# Fitting a nanobody to a DUF1801 domain, one side chain at a time

An exposed tryptophan and nearby methionines offer a binder greasy surface to cover, but on this DUF1801 domain-containing protein, from the Bacteroidota/Chlorobiota group, they sit among polar side chains and loop backbone. The chemical problem is to bury the nonpolar surface without stranding polar groups that give up their water.

Target sequence: MNYSKAVSDYINFAPSDQFEILETLRKLIHTNVKNVSEAIKWNMPVFSNPKNFCYLQSTKNHVTLGFYNPERINDSANLLEGTGKVMKHVKIKSKDEINTELFSKWLKIVSS

Starting nanobody sequence: EVQLVESGGGLVQAGGSLRLSCVASGIDGLDGPTAWYRQPPGNERDWVATIIDDFRGYADSVKGRFTVSRDNAKNTLYLQMNSLEPEDTATYYCWDEDYEIWGQGTLVTVSS

Predicted starting complex, target first:
Amino acid sequence: MNYSKAVSDYINFAPSDQFEILETLRKLIHTNVKNVSEAIKWNMPVFSNPKNFCYLQSTKNHVTLGFYNPERINDSANLLEGTGKVMKHVKIKSKDEINTELFSKWLKIVSS
Amino acid sequence: EVQLVESGGGLVQAGGSLRLSCVASGIDGLDGPTAWYRQPPGNERDWVATIIDDFRGYADSVKGRFTVSRDNAKNTLYLQMNSLEPEDTATYYCWDEDYEIWGQGTLVTVSS
């Protein structure tokens, strides 16, 4: 996995209750998408292959997992939030809210 | 046909305020990530502020002094700049992530 120091530092400086969430999501991204590049953009991790396909954001109360091109996702349960045309996200407050199977499918769809 | 046009720059005394505007045309709106950058004379372009859905991020040098906002009805991104210092002198650019386009820039000069 091509982990950048900048993203590792971001995760290490996040609130301690978000560290495991961020590490789990970062691993999920690299596991489900080949040749992932990481960068800090706008003070948050952005992931690309070669175009940006998702981002992570540490906020005061939750972690955001954001997706580019959400129109490609069949979100029958209406879990994606945001008013954006080209980006939508989910908010994650604890590790047990990480739907590994669903997020793996979404990550593969938006990165292809 | 897709354009971003910045305005509102000018000469202002240190401690003063300006509001910059970035009007988008030829697109449905500023729904995705949009940002302000600035290029001080003789230097590289630096990130200033970003708005993504309900997230707003700022470079450390402008936190507490600058505020980014968006009016979706007018397809306009704003940068409110308060407590301006000579170091804020730069050409300010608007950036749209969806279309990967820059505006032409608006010059801000802060005099002592």

Numbering runs sequentially along each chain, not by an antibody scheme. Every structure and every change in binding described here is computed, and none is measured.

In the starting complex, the nanobody surrounds target Trp42 with Pro33 of CDR1, framework residues Tyr37 and Trp47, Thr50 and Ile52 of CDR2, and Glu97 of CDR3. Binder Asp28 forms a salt bridge with target Lys85. Each design is made from, and compared with, the best sequence so far, called the template.

## D53G

D53G makes the nanobody less likely to bind, by the model. Binder Asp53, in CDR2, hydrogen bonds to the backbone of target Gly84, whereas the glycine design has no reliable placement. Removing the side chain probably costs a polar anchor and loosens the loop.

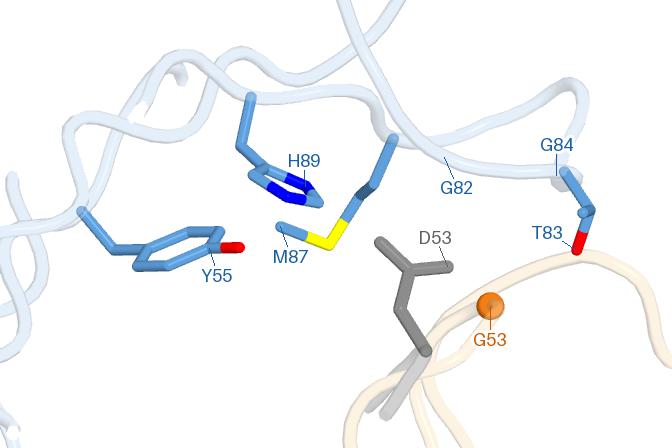
D53G near target Thr83, Gly84 and Met87, with the old side chain in gray, the new one in orange and target residues in blue. Each close-up shows one of several predicted models, with close polar atoms joined by dashes; the discussion ignores those that don't recur across predictions.

## D53Y

With tyrosine at the same position, predicted affinity decreases sharply. The model again fails to settle on a pose. A bulky, neutral ring seems a poor substitute for the compact carboxylate that meets target Gly84, so Asp53 stays.

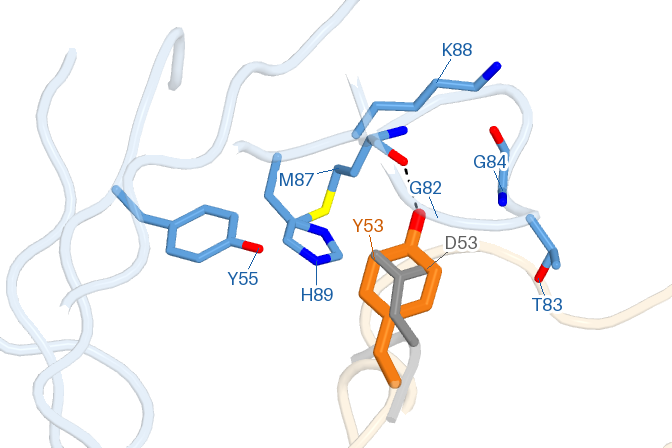
D53Y beside target Tyr55, Gly84, Met87 and His89.

## W95F

The calculation disfavors W95F. Binder Trp95, in CDR3, only grazes target Trp42, and phenylalanine makes no lasting target contact. Binder Phe55 gains packing on target Met44, but the Asp28 salt bridge disappears, as does binder Asp98's contact with target Val86. The larger ring may support the surrounding loops.

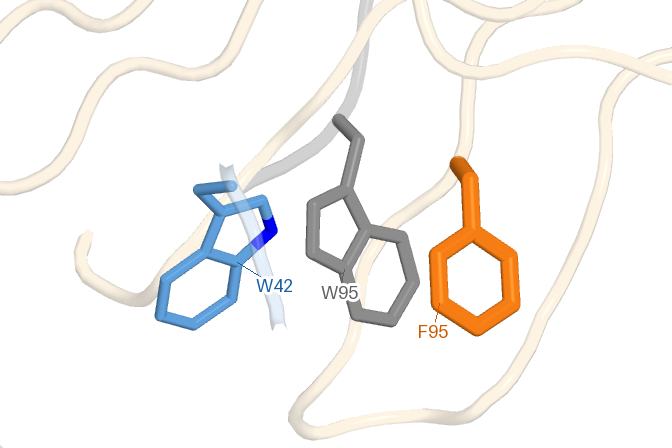
W95F next to target Trp42.

## E97I

E97I is predicted to diminish binding greatly. Binder Glu97 forms a salt bridge with target Lys41, hydrogen bonds to Asn52 and Tyr68, and lies against Trp42. Isoleucine can supply none of that polar chemistry, and its design cannot be placed with confidence.

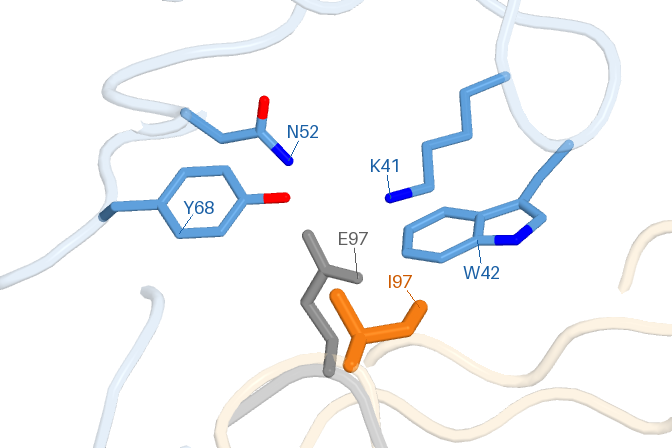
E97I, overlaid on the template's pose, with target Lys41, Trp42, Asn52 and Tyr68.

## F55I

Predicted affinity falls with F55I. Binder Phe55, in CDR2, rests on Gln57 in a target strand, while the isoleucine design has no dependable pose. Both side chains are hydrophobic, which suggests that the ring's flat shape or reach matters.

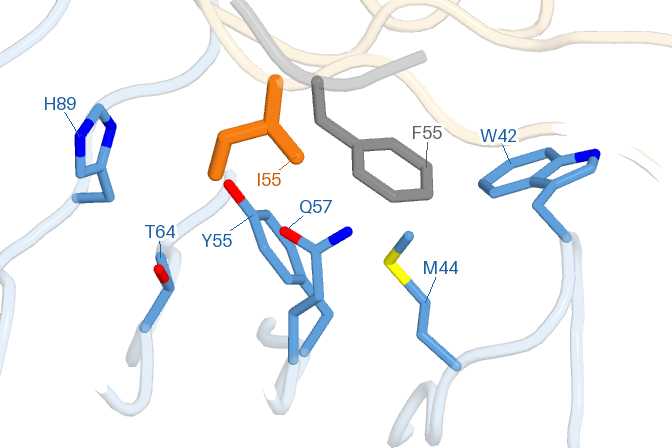
F55I near target Tyr55, Gln57, Thr64 and His89.

## G32F

The G32F design is less likely to bind, according to the model. Binder Gly32, in CDR1, just brushes target Val86, and phenylalanine leaves the pose uncertain. The ring may lack room, or the loop may need glycine's backbone freedom. The starting sequence remains the template.

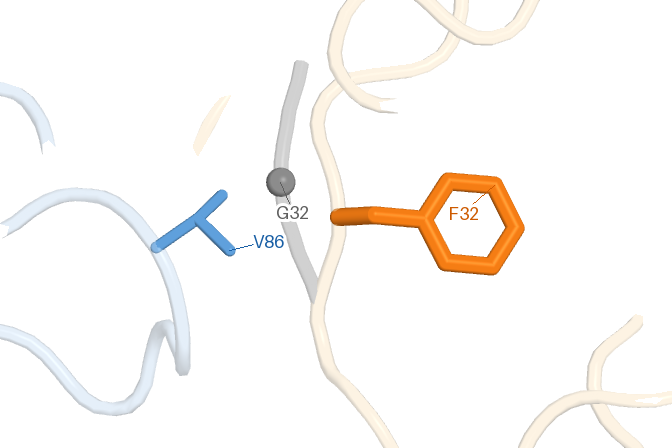
G32F, overlaid on the template's pose, beside target Val86.

## G57L

G57L is predicted to boost binding. Binder Gly57, in CDR2, makes no persistent target contact, but leucine reaches target Met44, a natural hydrophobic partner. Nearby, binder Asp53 gains packing on target Met87 and a hydrogen bond to His89, and binder Asp54 bonds to the backbone of target Thr83.

The side chain appears to fill a gap and help seat CDR2, outweighing the loss of the Asp28 salt bridge. This design becomes the template.

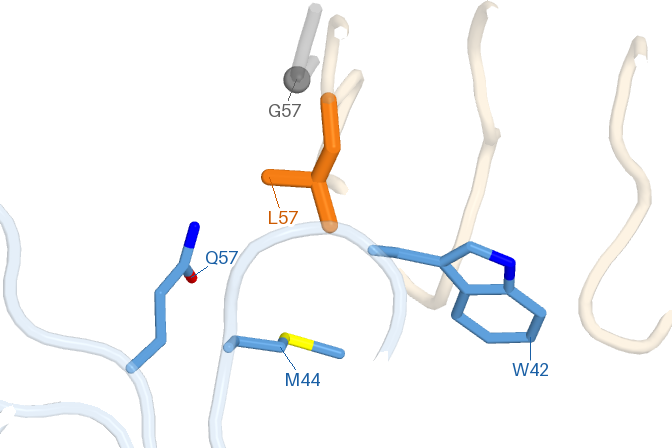
G57L among target Trp42, Met44 and Gln57.

## D53E

D53E leaves predicted affinity essentially unchanged. In the new template, binder Asp53 hydrogen bonds to target Tyr55 and His89 and packs against Met87 and His89. Glutamate keeps these interactions and also reaches target Lys88, bonding to its backbone, but binder Asp54 loses its hold on target Thr83 and His89.

Gains and losses seem to cancel. Set beside glycine and tyrosine, this result suggests that the carboxylate matters more than its exact reach. The template keeps Asp53.

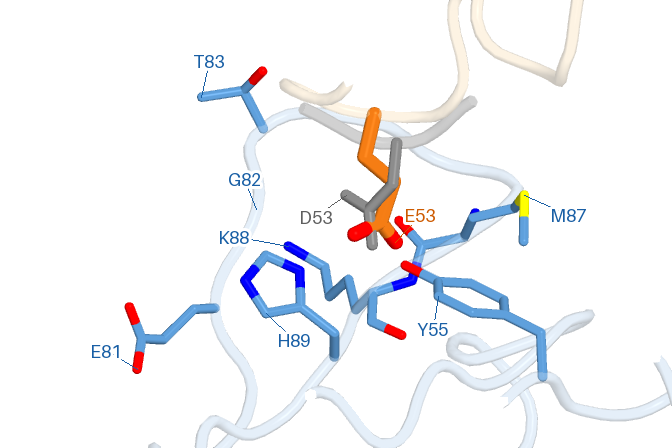
D53E near target Tyr55, Thr83, Met87, Lys88 and His89.

## L57N

The calculation favors L57N. Where leucine packs on target Met44, asparagine hydrogen bonds to the backbone of target Trp42 and to Gln57. Binder Pro33 also gains contact with target Tyr68. Binder Asp53 now packs on target Tyr55 while Ile52 leaves it, and Glu97 loses its salt bridge to target Lys41.

Asparagine is close to leucine in size, and its amide can both donate and accept hydrogen bonds, so it plausibly fills the gap while satisfying polar neighbors. Asn57 is carried forward.

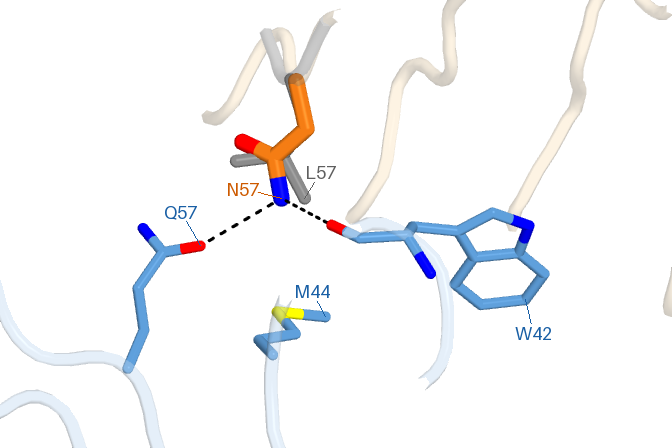
L57N with target Trp42, Met44 and Gln57.

## N57F

N57F makes binding far less likely, by the model. Phenylalanine cannot reproduce binder Asn57's hydrogen bonds to target Trp42 and Gln57, and no convincing pose emerges. Since nonpolar leucine is accommodated here, the ring's bulk is probably part of the trouble.

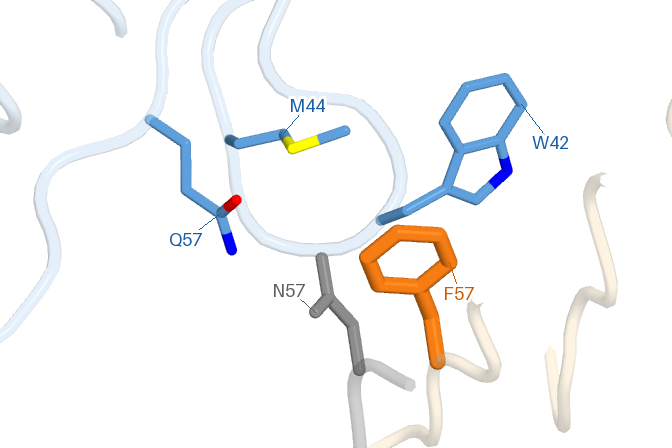
N57F beside target Trp42, Met44 and Gln57.

## A35V

Predicted affinity decreases with A35V. Binder Ala35, in CDR1, hardly meets target Trp42, whereas valine packs against it. Binder Asp31 and Ile52 gain contacts too. However, binder Thr50 loses a hydrogen bond to target Trp42, Asp53 loses packing on target Tyr55, and Asp54 loses its bond to the target's Thr83 backbone. The added bulk may disturb an already close fit, and Ala35 stays.

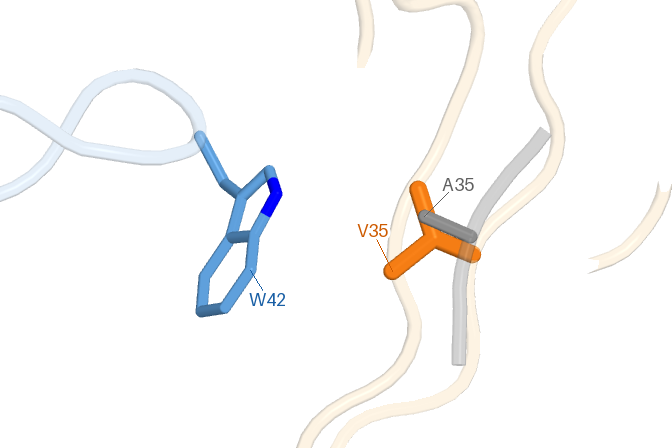
A35V next to target Trp42.

## E97S

E97S is strongly disfavored by the calculation. Even without its salt bridge, binder Glu97 hydrogen bonds to target Asn52 and Tyr68 and packs on Trp42 and Tyr68. The serine design finds no secure placement. Polarity alone seems insufficient, since a short hydroxyl side chain lacks glutamate's reach and charge.

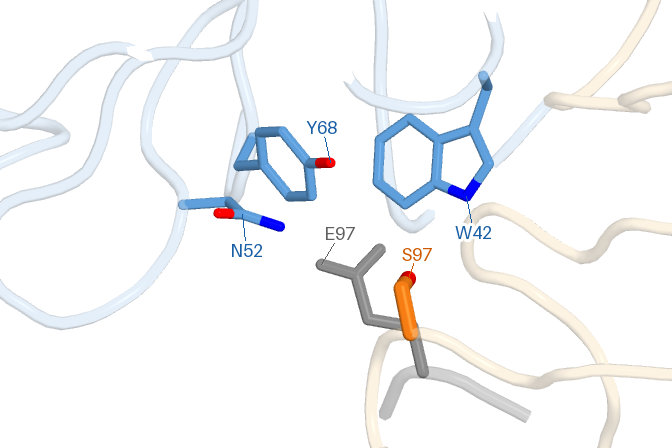
E97S near target Trp42, Asn52 and Tyr68.

## P33V

Predicted affinity increases with P33V. Binder Pro33 packs on target Trp42, Tyr68 and Met87, and valine retains Trp42 and Met87. Binder Trp95 now packs on the target tryptophan, while Thr50's hydrogen bond and Glu97's packing there are lost.

These exchanges do not clearly explain the gain. Valine may preserve a small hydrophobic surface while freeing the backbone from proline's ring. Val33 joins the template.

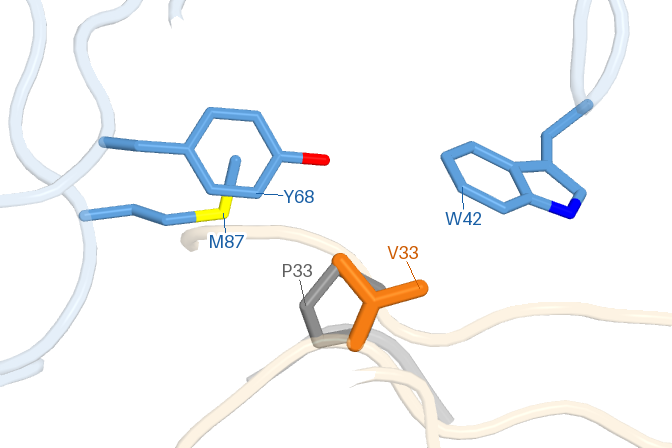
P33V among target Trp42, Tyr68 and Met87.

## T50I

The model rates the T50I design much less likely to bind. Threonine and isoleucine both pack on target Trp42, but with isoleucine, binder Ile52 loses target Trp42 and Met44, and binder Asp31 loses target Val86. New contacts from binder Phe55 to target Met44 and binder Asp60 to target Asn43 do not compensate. The larger side chain probably crowds Ile52 away from its partners.

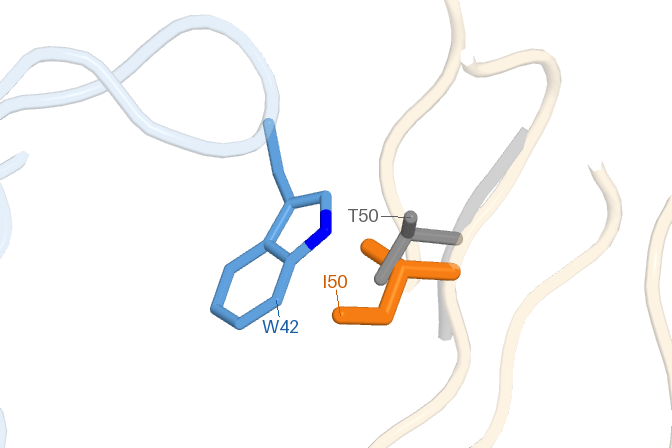
T50I against target Trp42.

## D31R

D31R is predicted to weaken binding substantially. Binder Asp31, in CDR1, packs on target Val86. Arginine keeps that contact, packs on target Lys85 and hydrogen bonds to its backbone. Over in CDR2, though, binder Asp53 loses its grip on target Tyr55 and Met87. The local gain may shift the whole nanobody, and a positive charge beside a lysine could add to the cost.

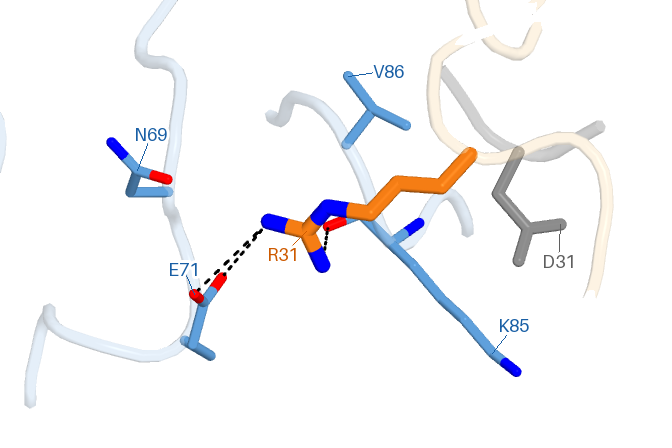
D31R near target Lys85 and Val86.

## T50L

Predicted affinity drops steeply with T50L. Like threonine, leucine packs on target Trp42, yet binder Ile52 again loses target Trp42 and Met44, and binder Asp31 trades target Val86 for Lys85. Differently branched side chains causing the same losses suggest that position 50 has little spare room, though the missing hydroxyl may also count. Thr50 stays.

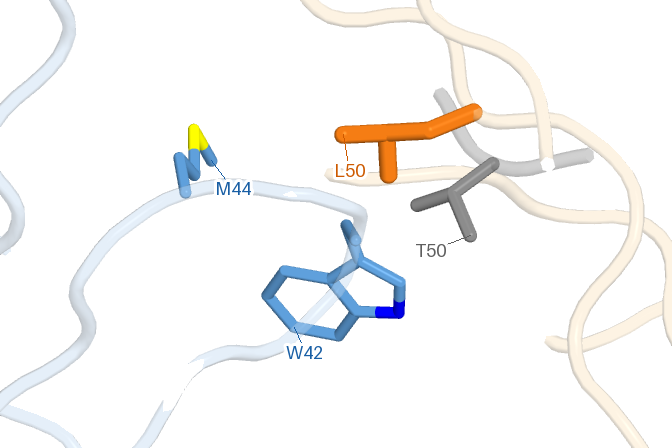
T50L beside target Trp42 and Met44.

## F55Y

F55Y is favored by the calculation. In the current template, binder Phe55 packs on target Tyr55, Thr64 and His89. Tyrosine keeps the packing on target Tyr55 and Thr64, gives up His89, and adds hydrogen bonds to target His62 and Thr64. The ring that isoleucine lacks is preserved, and the hydroxyl apparently finds polar partners at its tip. This design becomes the template.

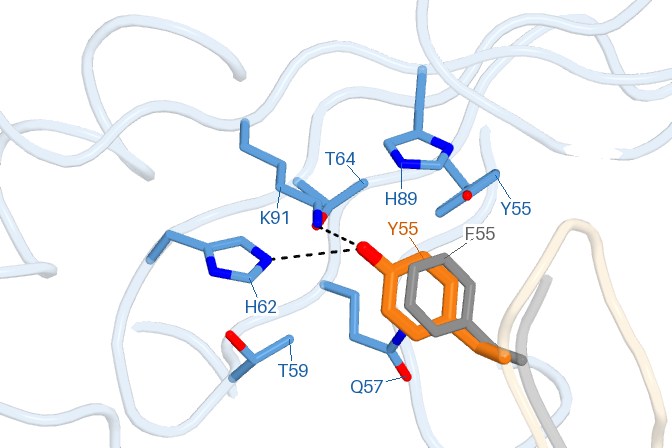
F55Y near target Tyr55, His62, Thr64 and His89.

## E97W

E97W is predicted to diminish binding severely. Binder Glu97 hydrogen bonds to target Asn52 and Tyr68 and packs on the latter, while the tryptophan design yields no trustworthy pose. Branched, small polar and aromatic replacements all fare badly here, pointing to a need for the carboxylate.

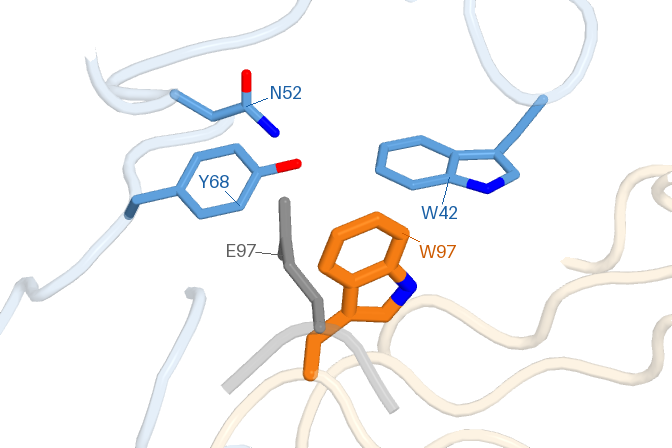
E97W with target Trp42, Asn52 and Tyr68.

## N57Y

With N57Y, the nanobody is far less likely to bind, by the model. Tyrosine packs on target Trp42 and Met44 in place of asparagine's hydrogen bonds to the Trp42 backbone and Gln57. Binder Ile52 loses target Met44 and Tyr55, and binder Asp53 loses its hydrogen bond to target Tyr55. As with phenylalanine, the ring seems too large, here gaining contacts at its neighbors' expense. Asn57 stays.

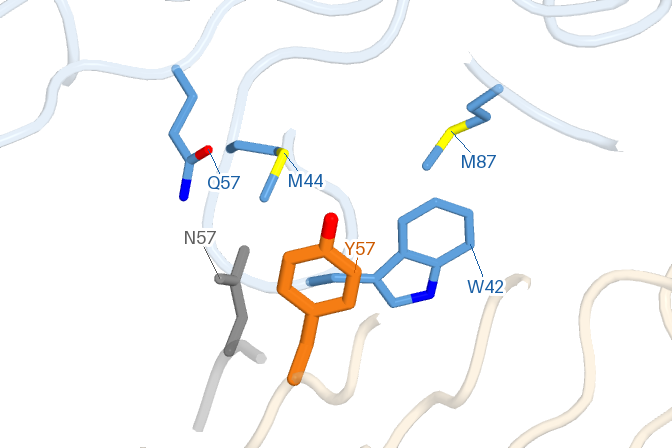
N57Y among target Trp42, Met44, Gln57 and Met87.

## The resulting nanobody

The best design is P33V+F55Y+G57N. The calculation strongly favors it over the starting nanobody and models its interface with confidence.

Final sequence: EVQLVESGGGLVQAGGSLRLSCVASGIDGLDGVTAWYRQPPGNERDWVATIIDDYRNYADSVKGRFTVSRDNAKNTLYLQMNSLEPEDTATYYCWDEDYEIWGQGTLVTVSS

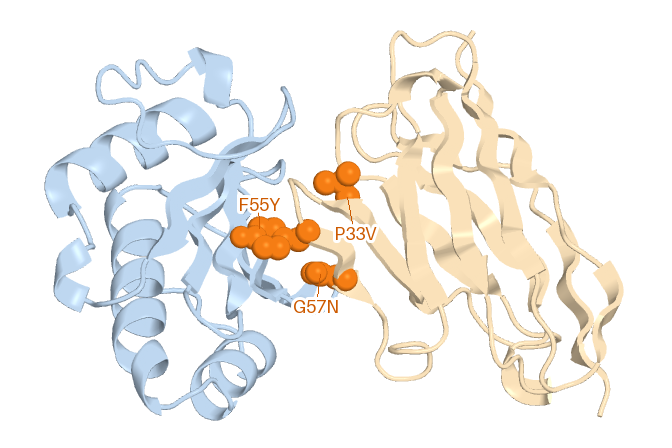
The whole final complex, with the target in pale blue, the nanobody in pale orange and side chains that differ from the start as orange spheres.

## What this target wants from a binder

The predictions favor a close enclosure of target Trp42 by binder Val33, Tyr37, Trp47, Thr50, Ile52 and Trp95, with Ile52 also covering target Met44, Tyr55 and Met87. Within this cluster, they prefer valine to proline at 33, tryptophan to phenylalanine at 95, and small residues at 35 and 50.

Around it, they favor well-placed polar groups. Binder position 53 suits an acid facing target Tyr55 and His89, with Asp54 beside it bonding to target Thr83. Binder position 55 suits tyrosine, whose hydroxyl can reach target His62 and Thr64. Position 57 takes a medium-sized side chain, preferably asparagine bridging the target's Trp42 backbone and Gln57, and position 97 calls for glutamate against target Asn52 and Tyr68.

The calculations argue against aromatic rings at binder positions 32, 53 and 57, larger aliphatic residues at 35 and 50, arginine at 31, and removing the acid at 53 or 97. Above all, they favor mutations that keep CDR2 seated, since a new contact that displaces Ile52 or Asp53 tends to come with weaker predicted binding.